Our target is a DUF3617 family protein, with this sequence: MMILGAVLALGACGEAKKPEAPKPETPRTLPAGEYELTTEVTKLVSADQSTPATKLKQGDKATKRGCVDDKGVPDMALFVEAGDKCTVMDSFTRAGRLSIQYECQRAGRGKIYPNLDGNTTADGFKAMVNAASSFPGDGDYQLRMDIVGKRVGNCPAAGAANG

We started from this minibinder: GFLLRYARDEDSAEEAFREFNHYFQRALFEADNPREKLEALEIVKRDFDRLEPLFSHFDDRELRRAFRNFEEQWAEQYRFYRDRYERRLAQ

Co-folded model of the target and the binder:
């Protein structure tokens, strides 16, 4: 159990579980721009034995367009629910890694805490979102989602002048 | 339990916290009912309390904010599952 103490000699401690090491040729930070996001809900369970207060179902797949800002941070509302108001609580987006904690408010329900953890790739990023809600009423749930994002251009929110 | 890593610099400390955060999320998702979620949260908090002092001497504003955010989320989720557990016992 004490991995640190016993493994000093030969170093064959089986750290093969660290597959997230960024590839040398990938961007160190996620470039701003418009991304095509492919998502899959891999886990969705009630946290209060009621019907989850979401239209998502386990196994749902979707493709959406969304923006990554100048700080390399995706808009989480695109992954959880349209209409949620999300803020970034903290982020560590360097060395090819994405680790972002959001707090979202769902009107009339309560808070959701999505955590995005992933890595940049040559043309975008690959990540997992784990989200837990804290709804005082019913409909509380836990969600896991896999996400692949591919950069497709500049964000059209700037008026899409290139059109 | 979480395998503690002693950080040597700010980059190592942020990486250790990211690994801790993944451990937290996994522990919570793998617990199947309110009692198991409370037990998982208690273990996670003990590990955090052992982790946090190892990083307190770094002047890293984002890391300090992340620690505070963890504690706020943890407290909210602990209360949430405690309330669920107590309601189940009352029924």
């Amino acid at each position: 159990m004490m991995i640190l103490g016993a493994v000093l000699a030969l170093g064959a401690c089986g750290e093969a579980k660290k597959p997230e090491a960024p590839k040398p040729e990938t961007p160190r930070t996620l470039p701003a721009g418009e991304y095509e996001l492919t998502t899959e809900v891999t886990k969705l369970v009630s946290a209060d034995q009621s019907t989850p207060a979401t239209k998502l179902k386990q196994g749902d797949k979707a493709t959406k367009r969304g923006c990554v800002d100048d700080k390399g941070v995706p808009d989480m509302a695109l992954f959880v629910e349209a209409g949620d108001k999300c803020t970034v609580m903290d982020s560590f987006t360097r060395a090819g890694r994405l680790s972002i904690q959001y707090e979202c408010q769902r009107a009339g329900r309560g808070k959701i805490y999505p955590n995005l953890d992933g890595n940049t790739t040559a043309d975008g990023f690959k990540a997992m979102v784990n989200a837990a809600s804290s709804f005082p009423g019913d409909g509380d749930y836990q969600l896991r989602m896999d996400i692949v994002g591919k950069r497709v251009g500049n964000c059209p929110a700037a008026g899409a002048a290139n059109g | 339990g979480f395998l503690l890593r002693y950080a040597r610099d700010e980059d190592s400390a942020e990486e250790a916290f990211r690994e801790f955060n993944h451990y937290f999320q996994r522990a919570l998702f793998e617990a199947d009912n309110p009692r198991e979620k409370l037990e998982a949260l208690e273990i996670v908090k003990r590990d955090f309390d052992r982790l946090e002092p190892l990083f307190s001497h770094f002047d890293d504003r984002e890391l300090r904010r992340a620690f505070r955010n963890f504690e706020e989320q943890w407290a909210e989720q602990y209360r949430f599952y405690r309330d669920r557990y107590e309601r189940r016992l009352a029924q």

None of these binders was made or tested, so every structure and every effect on binding is a prediction.

## Variant 1: E30Y

We began with E30Y, which ranked far worse than the start. Binder Glu30, on helix 1, had no lasting partner on the target, yet with tyrosine there the binder could not be placed reliably. The contacts did not explain why, and the starting design remained the current lead.

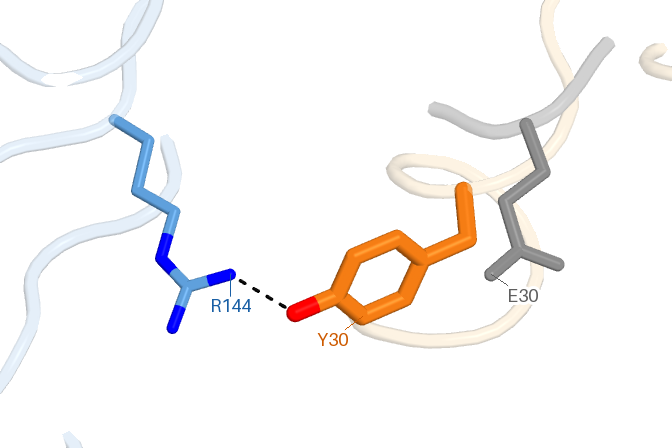
E30Y near target Arg144, with the old side chain in gray, the new one in orange and the target's residues in blue. Here and below, any dashes link polar atoms that lie close in one sampled model; a bond that most other predictions lack is treated as absent in the text.

## Variant 2: D11W, E19Y

D11W with E19Y was predicted to bind far more weakly. On helix 1, Asp11 had formed a salt bridge with target Arg94, while binder Glu19 had no regular contact. The variant had no dependable binding geometry. Losing acids near a basic loop may have hurt, though we could not separate the two mutations.

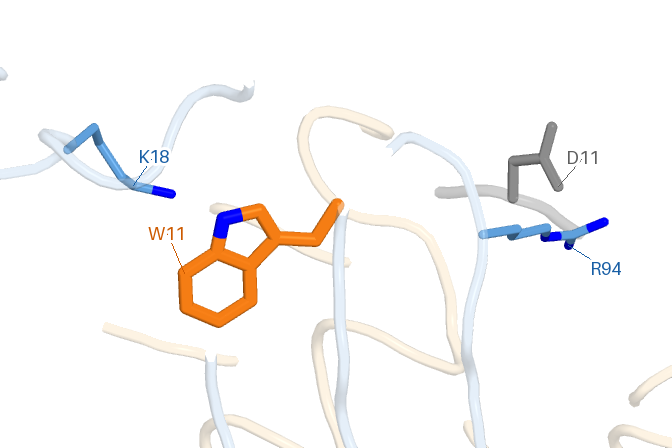
D11W near target Lys18 and Arg94, with the variant laid onto the earlier design's pose.

## Variant 3: F80H

Next came F80H, on helix 3, and it ranked far better. Binder Phe80 had rested against target Phe135 and Asp140. Histidine kept those contacts, reached target Ser134 and hydrogen-bonded to Asp140. Binder Arg84 also settled against that aspartate, although binder Glu76 lost its hydrogen bond to target Tyr113.

Why might histidine have suited this spot? The loop offered an aromatic ring close to an acid, and histidine can both pack flat and donate a hydrogen bond. This variant became the current lead.

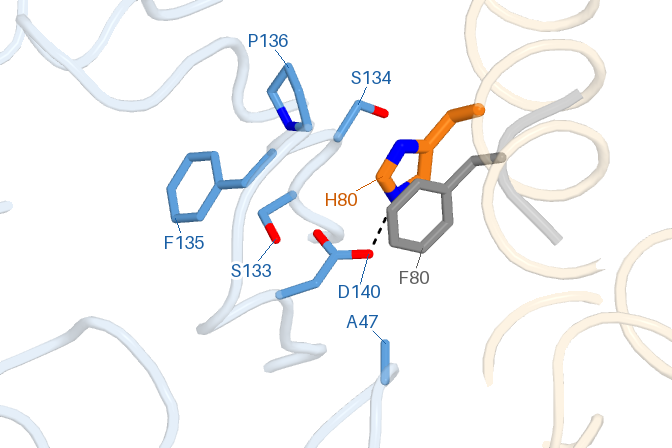
F80H among target Ser134, Phe135, Pro136 and Asp140.

## Variant 4: D11E

With D11E, the ranking was essentially unchanged. The longer acid gave up the salt bridge to target Arg94 and only grazed that residue and its neighbour Ala95. Apparently this bridge was dispensable, at least with the charge retained. The mutation was not kept.

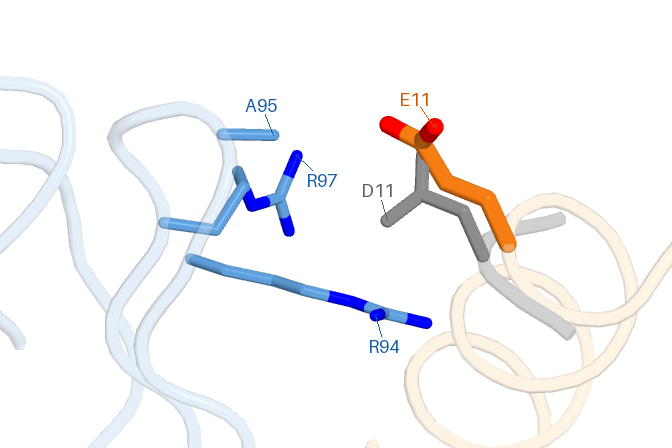
D11E beside target Arg94, Ala95 and Arg97.

## Variant 5: D11M, F29Q

Pairing D11M with F29Q made predicted binding much weaker. Methionine removed the acid facing target Arg94, and glutamine replaced a helix 1 ring that had lain across target Lys43, Gln142, Leu143 and Arg144. No trustworthy placement emerged. Those long side chains probably made a good bed for a ring, but either mutation could have been responsible.

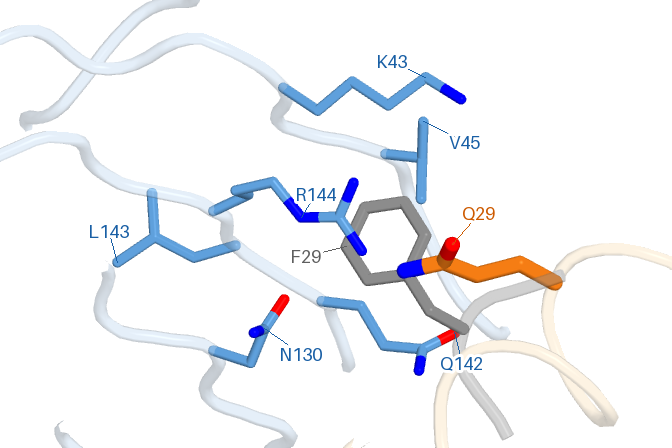
F29Q near target Lys43, Gln142, Leu143 and Arg144, with the variant laid onto the earlier design's pose.

## Variant 6: R18W, K37T, H80Y

Together, R18W, K37T and H80Y ranked far below the current lead. Binder Arg18 had made a salt bridge to target Asp117 and a hydrogen bond to the Gly118 backbone. Tryptophan lost both and lay against target Phe92 and the strand around Leu98. On helix 2, Thr37 lacked lysine's hydrogen bond to target Gln142, and binder Tyr80 left the target's Asp140 loop for Ala132 and Gln142. The binder shifted, perhaps because several polar anchors went at once.

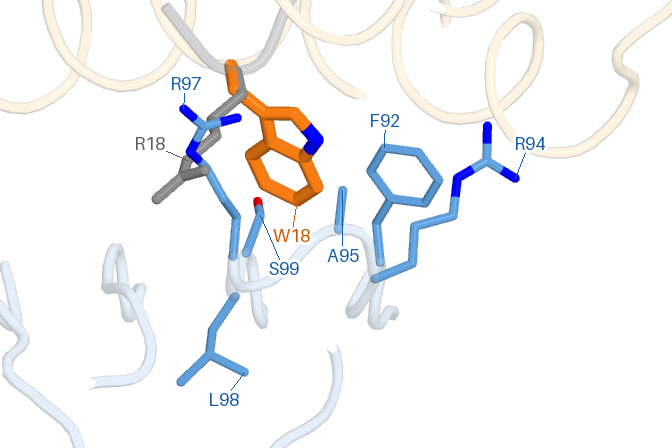
R18W with target Phe92, Arg97, Leu98 and Ser99, the old binder laid onto the new pose.

## Variant 7: D11E, E14T, Q73K

A variant carrying D11E, E14T and Q73K was predicted to bind much more weakly. Binder Thr14 still touched target Phe92, and binder Lys73 still met target Tyr113, but neither position 11 nor 14 paired with target Arg94 any longer. Remember that D11E alone was tolerated. That cast suspicion on leaving the arginine unpaired, or on the new charge at binder position 73.

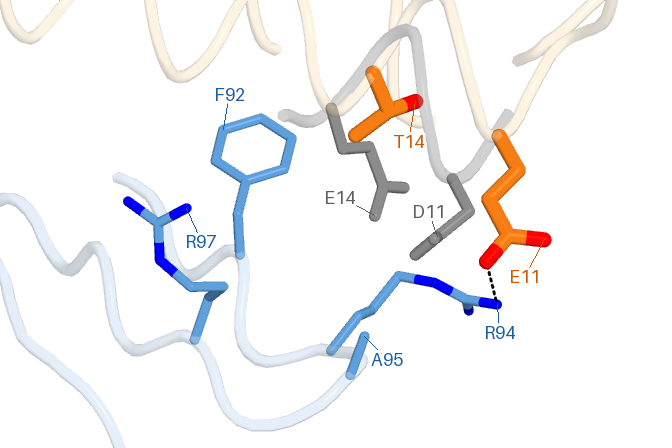
E14T and D11E near target Phe92, Arg94, Ala95 and Arg97.

## Variant 8: E10Q, N69H, E76Q

E10Q, N69H and E76Q ranked about level with the current lead. Binder Gln10 made fuller contact with target Arg94. Binder His69 preserved asparagine's hydrogen bonds to target Asp90 and the Met89 backbone, and binder Gln76 added hydrogen bonds to target Tyr113 and Ser134. These extra contacts brought no clear benefit, and the mutations were not carried forward.

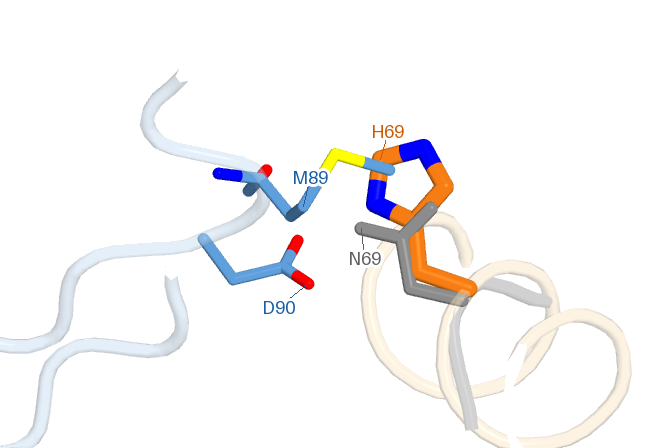
N69H beside target Met89 and Asp90.

## Variant 9: E14W, Q73G, Q77T

The combination of E14W, Q73G and Q77T ranked far worse. Tryptophan stayed against target Phe92 but could not replace the salt bridge to Arg94. On helix 3, both glutamines had leaned on target Tyr113, and neither smaller replacement held that contact. Glycine may also have loosened the helix.

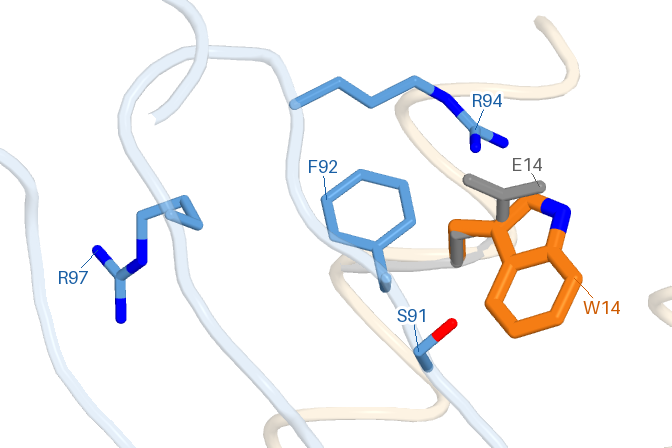
E14W near target Ser91, Phe92, Arg94 and Arg97.

## Variant 10: H22N, R26E

H22N with R26E was predicted to bind more tightly. Binder His22 had only brushed target Asp117, whereas asparagine hydrogen-bonded to it. One turn along helix 1, Arg26 had lacked a stable partner, and glutamate formed a salt bridge with target Arg144. Elsewhere, binder Glu62 met target Phe92, and binder Gln73 hydrogen-bonded to target Gln101. Both mutations plausibly improved the polar match, though neither was tried alone. Both joined F80H in the current lead.

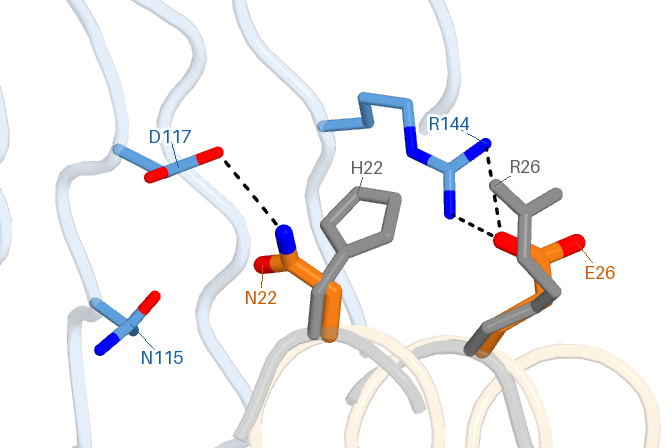
H22N and R26E with target Asn115, Asp117 and Arg144.

## Variant 11: D11E, R18F

Predicted binding weakened sharply with D11E and R18F. Binder Glu11 kept the bridge to target Arg94, but binder Phe18 lost the one to target Asp117 and lay among target Asp90, Phe92 and Gln101. The binder moved, and its Asn22 let go of Asp117 too. As in variant 6, a ring at position 18 came with a displaced binder, suggesting that arginine helped hold helix 1 in register.

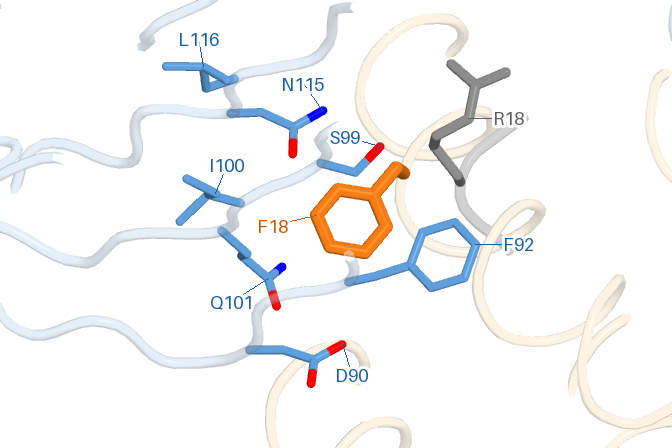
R18F with target Asp90, Phe92, Ser99, Gln101 and Asn115, the old binder laid onto the new pose.

## Variant 12: D11E, S12D, P34V

Then came D11E, S12D and P34V, which ranked better. This time binder Glu11 traded target Arg94 for a salt bridge with target Arg28 and contact with Ala95. Binder Asp12, like the serine before it, had no consistent partner, while Val34 on helix 2 just reached target Ala47, which proline had not. Extra negative charge near the target's arginines may have helped, but no single mutation could claim the credit. All three entered the current lead.

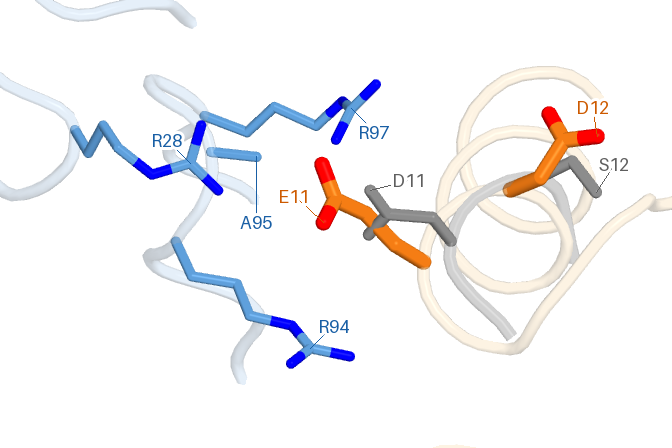
D11E and S12D near target Arg28, Arg94, Ala95 and Arg97.

## Variant 13: L28I, A66V, R84K

With L28I, A66V and R84K, the design ranked much worse. Binder Ile28 lost leucine's backbone hydrogen bond to target Gln142, and binder Val66 kept target Asp90 but lost Phe92. Binder Lys84 retained arginine's salt bridges to target Asp48 and Asp140, along with its hydrogen bonds to the loop backbone. One possible explanation was that isoleucine and valine, which branch close to the backbone, fitted these helices poorly.

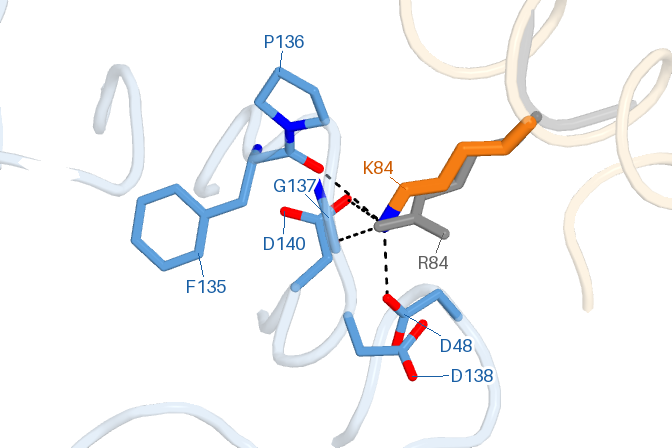
R84K among target Asp48, Phe135, Pro136, Gly137 and Asp140.

## Variant 14: Q77P, H80A

Q77P plus H80A was predicted to bind far more weakly. Proline still touched target Tyr113, but probably strained helix 3. Alanine lost histidine's hold on target Ser134, Phe135 and Asp140, ending up against Tyr113 as the binder shifted. That fitted an anchoring role for binder His80, although the proline clouded the comparison.

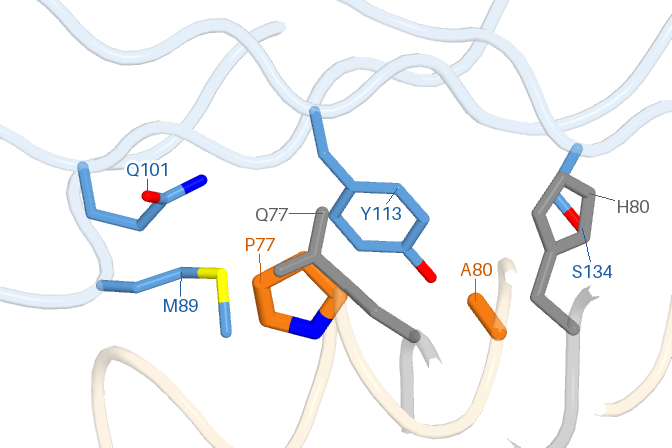
H80A and Q77P with target Met89, Gln101, Tyr113 and Ser134, the old binder laid onto the new pose.

## Variant 15: L63E, Q77T

The pair L63E and Q77T ranked far worse. Binder Leu63 had lightly touched target Phe92, and glutamate did not, while binder Thr77 kept only a trace of glutamine's contact with target Tyr113. The binder repositioned, and helix 1 lost its salt bridges to target Arg28 and Arg94. The leucine may have supported the binder's own fold, but the contacts could not establish that.

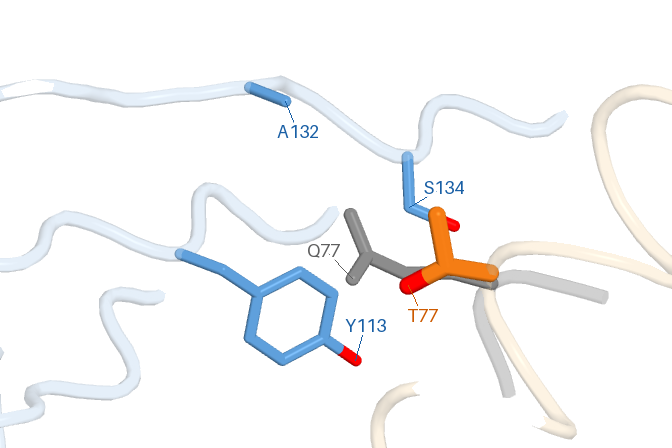
Q77T near target Tyr113, Ala132 and Ser134.

## Variant 16: E14L, R65K

E14L and R65K left predicted binding about the same. Leucine gave up the salt bridge to target Arg94, and lysine lost arginine's faint contact with target Met89 and Asp90. Notice, though, that binder Glu11 switched from target Arg28 to Arg94, which may have compensated. The current lead stayed as it was.

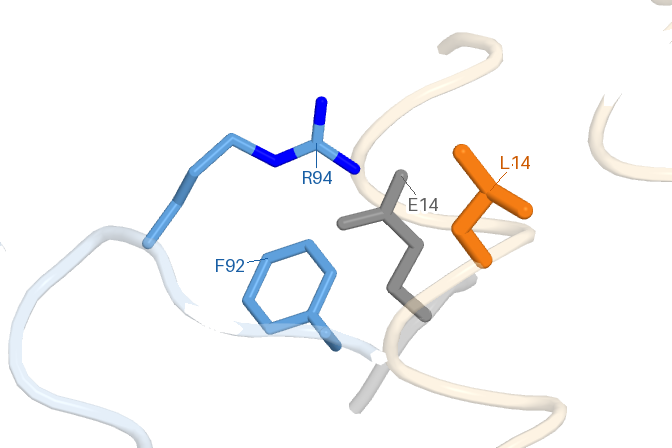
E14L beside target Phe92 and Arg94.

## Variant 17: E15A, Y81H

Combining E15A with Y81H gave a much worse ranking. Binder Glu15 had formed a salt bridge with target Arg97, and binder Tyr81 had skimmed target Ala132, Ser133 and Asp140. The variant's position on the target was too uncertain to interpret. The missing acid was a plausible cause, as was disturbed packing around helix 3.

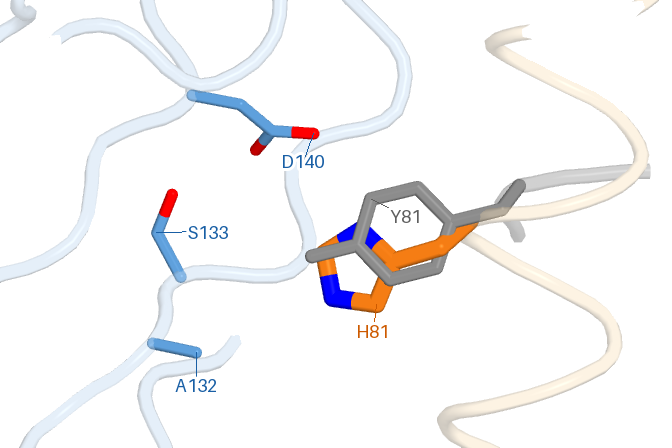
Y81H near target Ala132, Ser133 and Asp140.

## Variant 18: F29K, A66N

F29K with A66N was predicted to bind much more weakly. Binder Phe29 had covered target Lys43, Gln142 and Arg144. Lysine instead met target Asn130 and made a backbone hydrogen bond to Gln142, but brought a positive charge close to Arg144, which was probably unfavorable. Binder Asn66 exchanged alanine's packing against target Asp90 and Phe92 for a hydrogen bond to the aspartate.

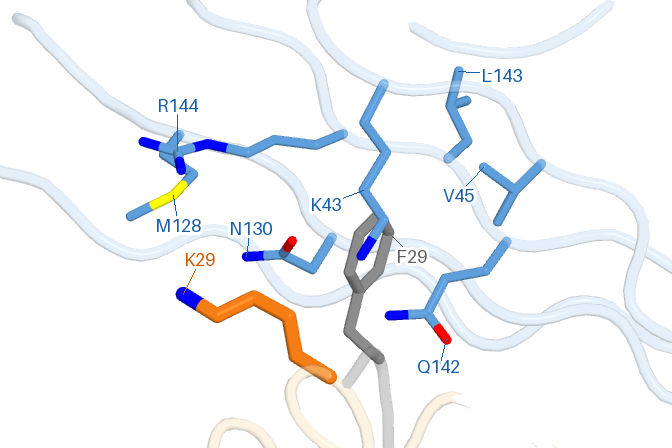
F29K among target Lys43, Asn130, Gln142 and Arg144.

## The overall best

Variant 12 finished as the best design and ranked far better than the start. It carried D11E, S12D, H22N, R26E, P34V and F80H, and its interface was predicted with confidence.

Here is its sequence: GFLLRYARDEEDAEEAFREFNNYFQEALFEADNVREKLEALEIVKRDFDRLEPLFSHFDDRELRRAFRNFEEQWAEQYRHYRDRYERRLAQ

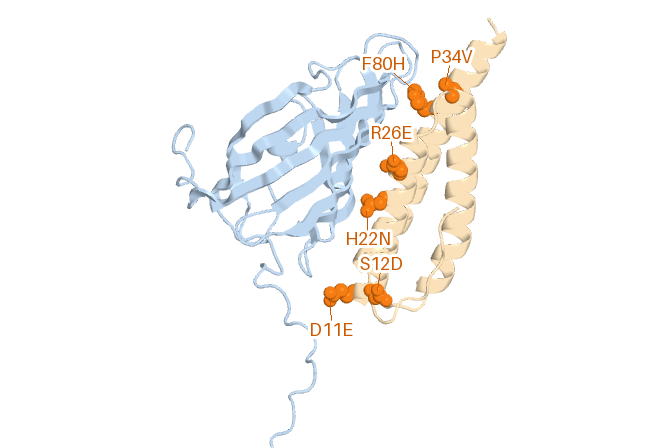
The whole final complex, with the target in pale blue, the binder in pale orange and the side chains that differ from the start as orange spheres.

So what did this target want? Along binder helix 1, the predictions favored acids at 11, 14, 15 and 26, facing target Arg28, Arg94, Arg97 and Arg144 respectively, with some freedom over which acid met Arg94. They favored arginine at 18 and asparagine at 22 for target Asp117, and phenylalanine at 29 across target Lys43, Gln142 and Arg144.

On helix 3, the clearest preference was histidine at 80, packing against the target's Phe135 loop and hydrogen-bonding to Asp140. The best design also kept a small alanine at 66 against target Phe92, a hydrogen-bonding side chain at 69 for target Asp90, glutamines at 73 and 77 against target Tyr113, and arginine at 84 between target Asp48 and Asp140.

Most of the warnings came from combined mutations, so they are less certain. The predictions disfavored variants with aromatics at binder positions 18 or 30, polar replacements at 29, larger residues at 66, glycine or proline within helix 3, or no acid left to pair with target Arg94 or Arg97.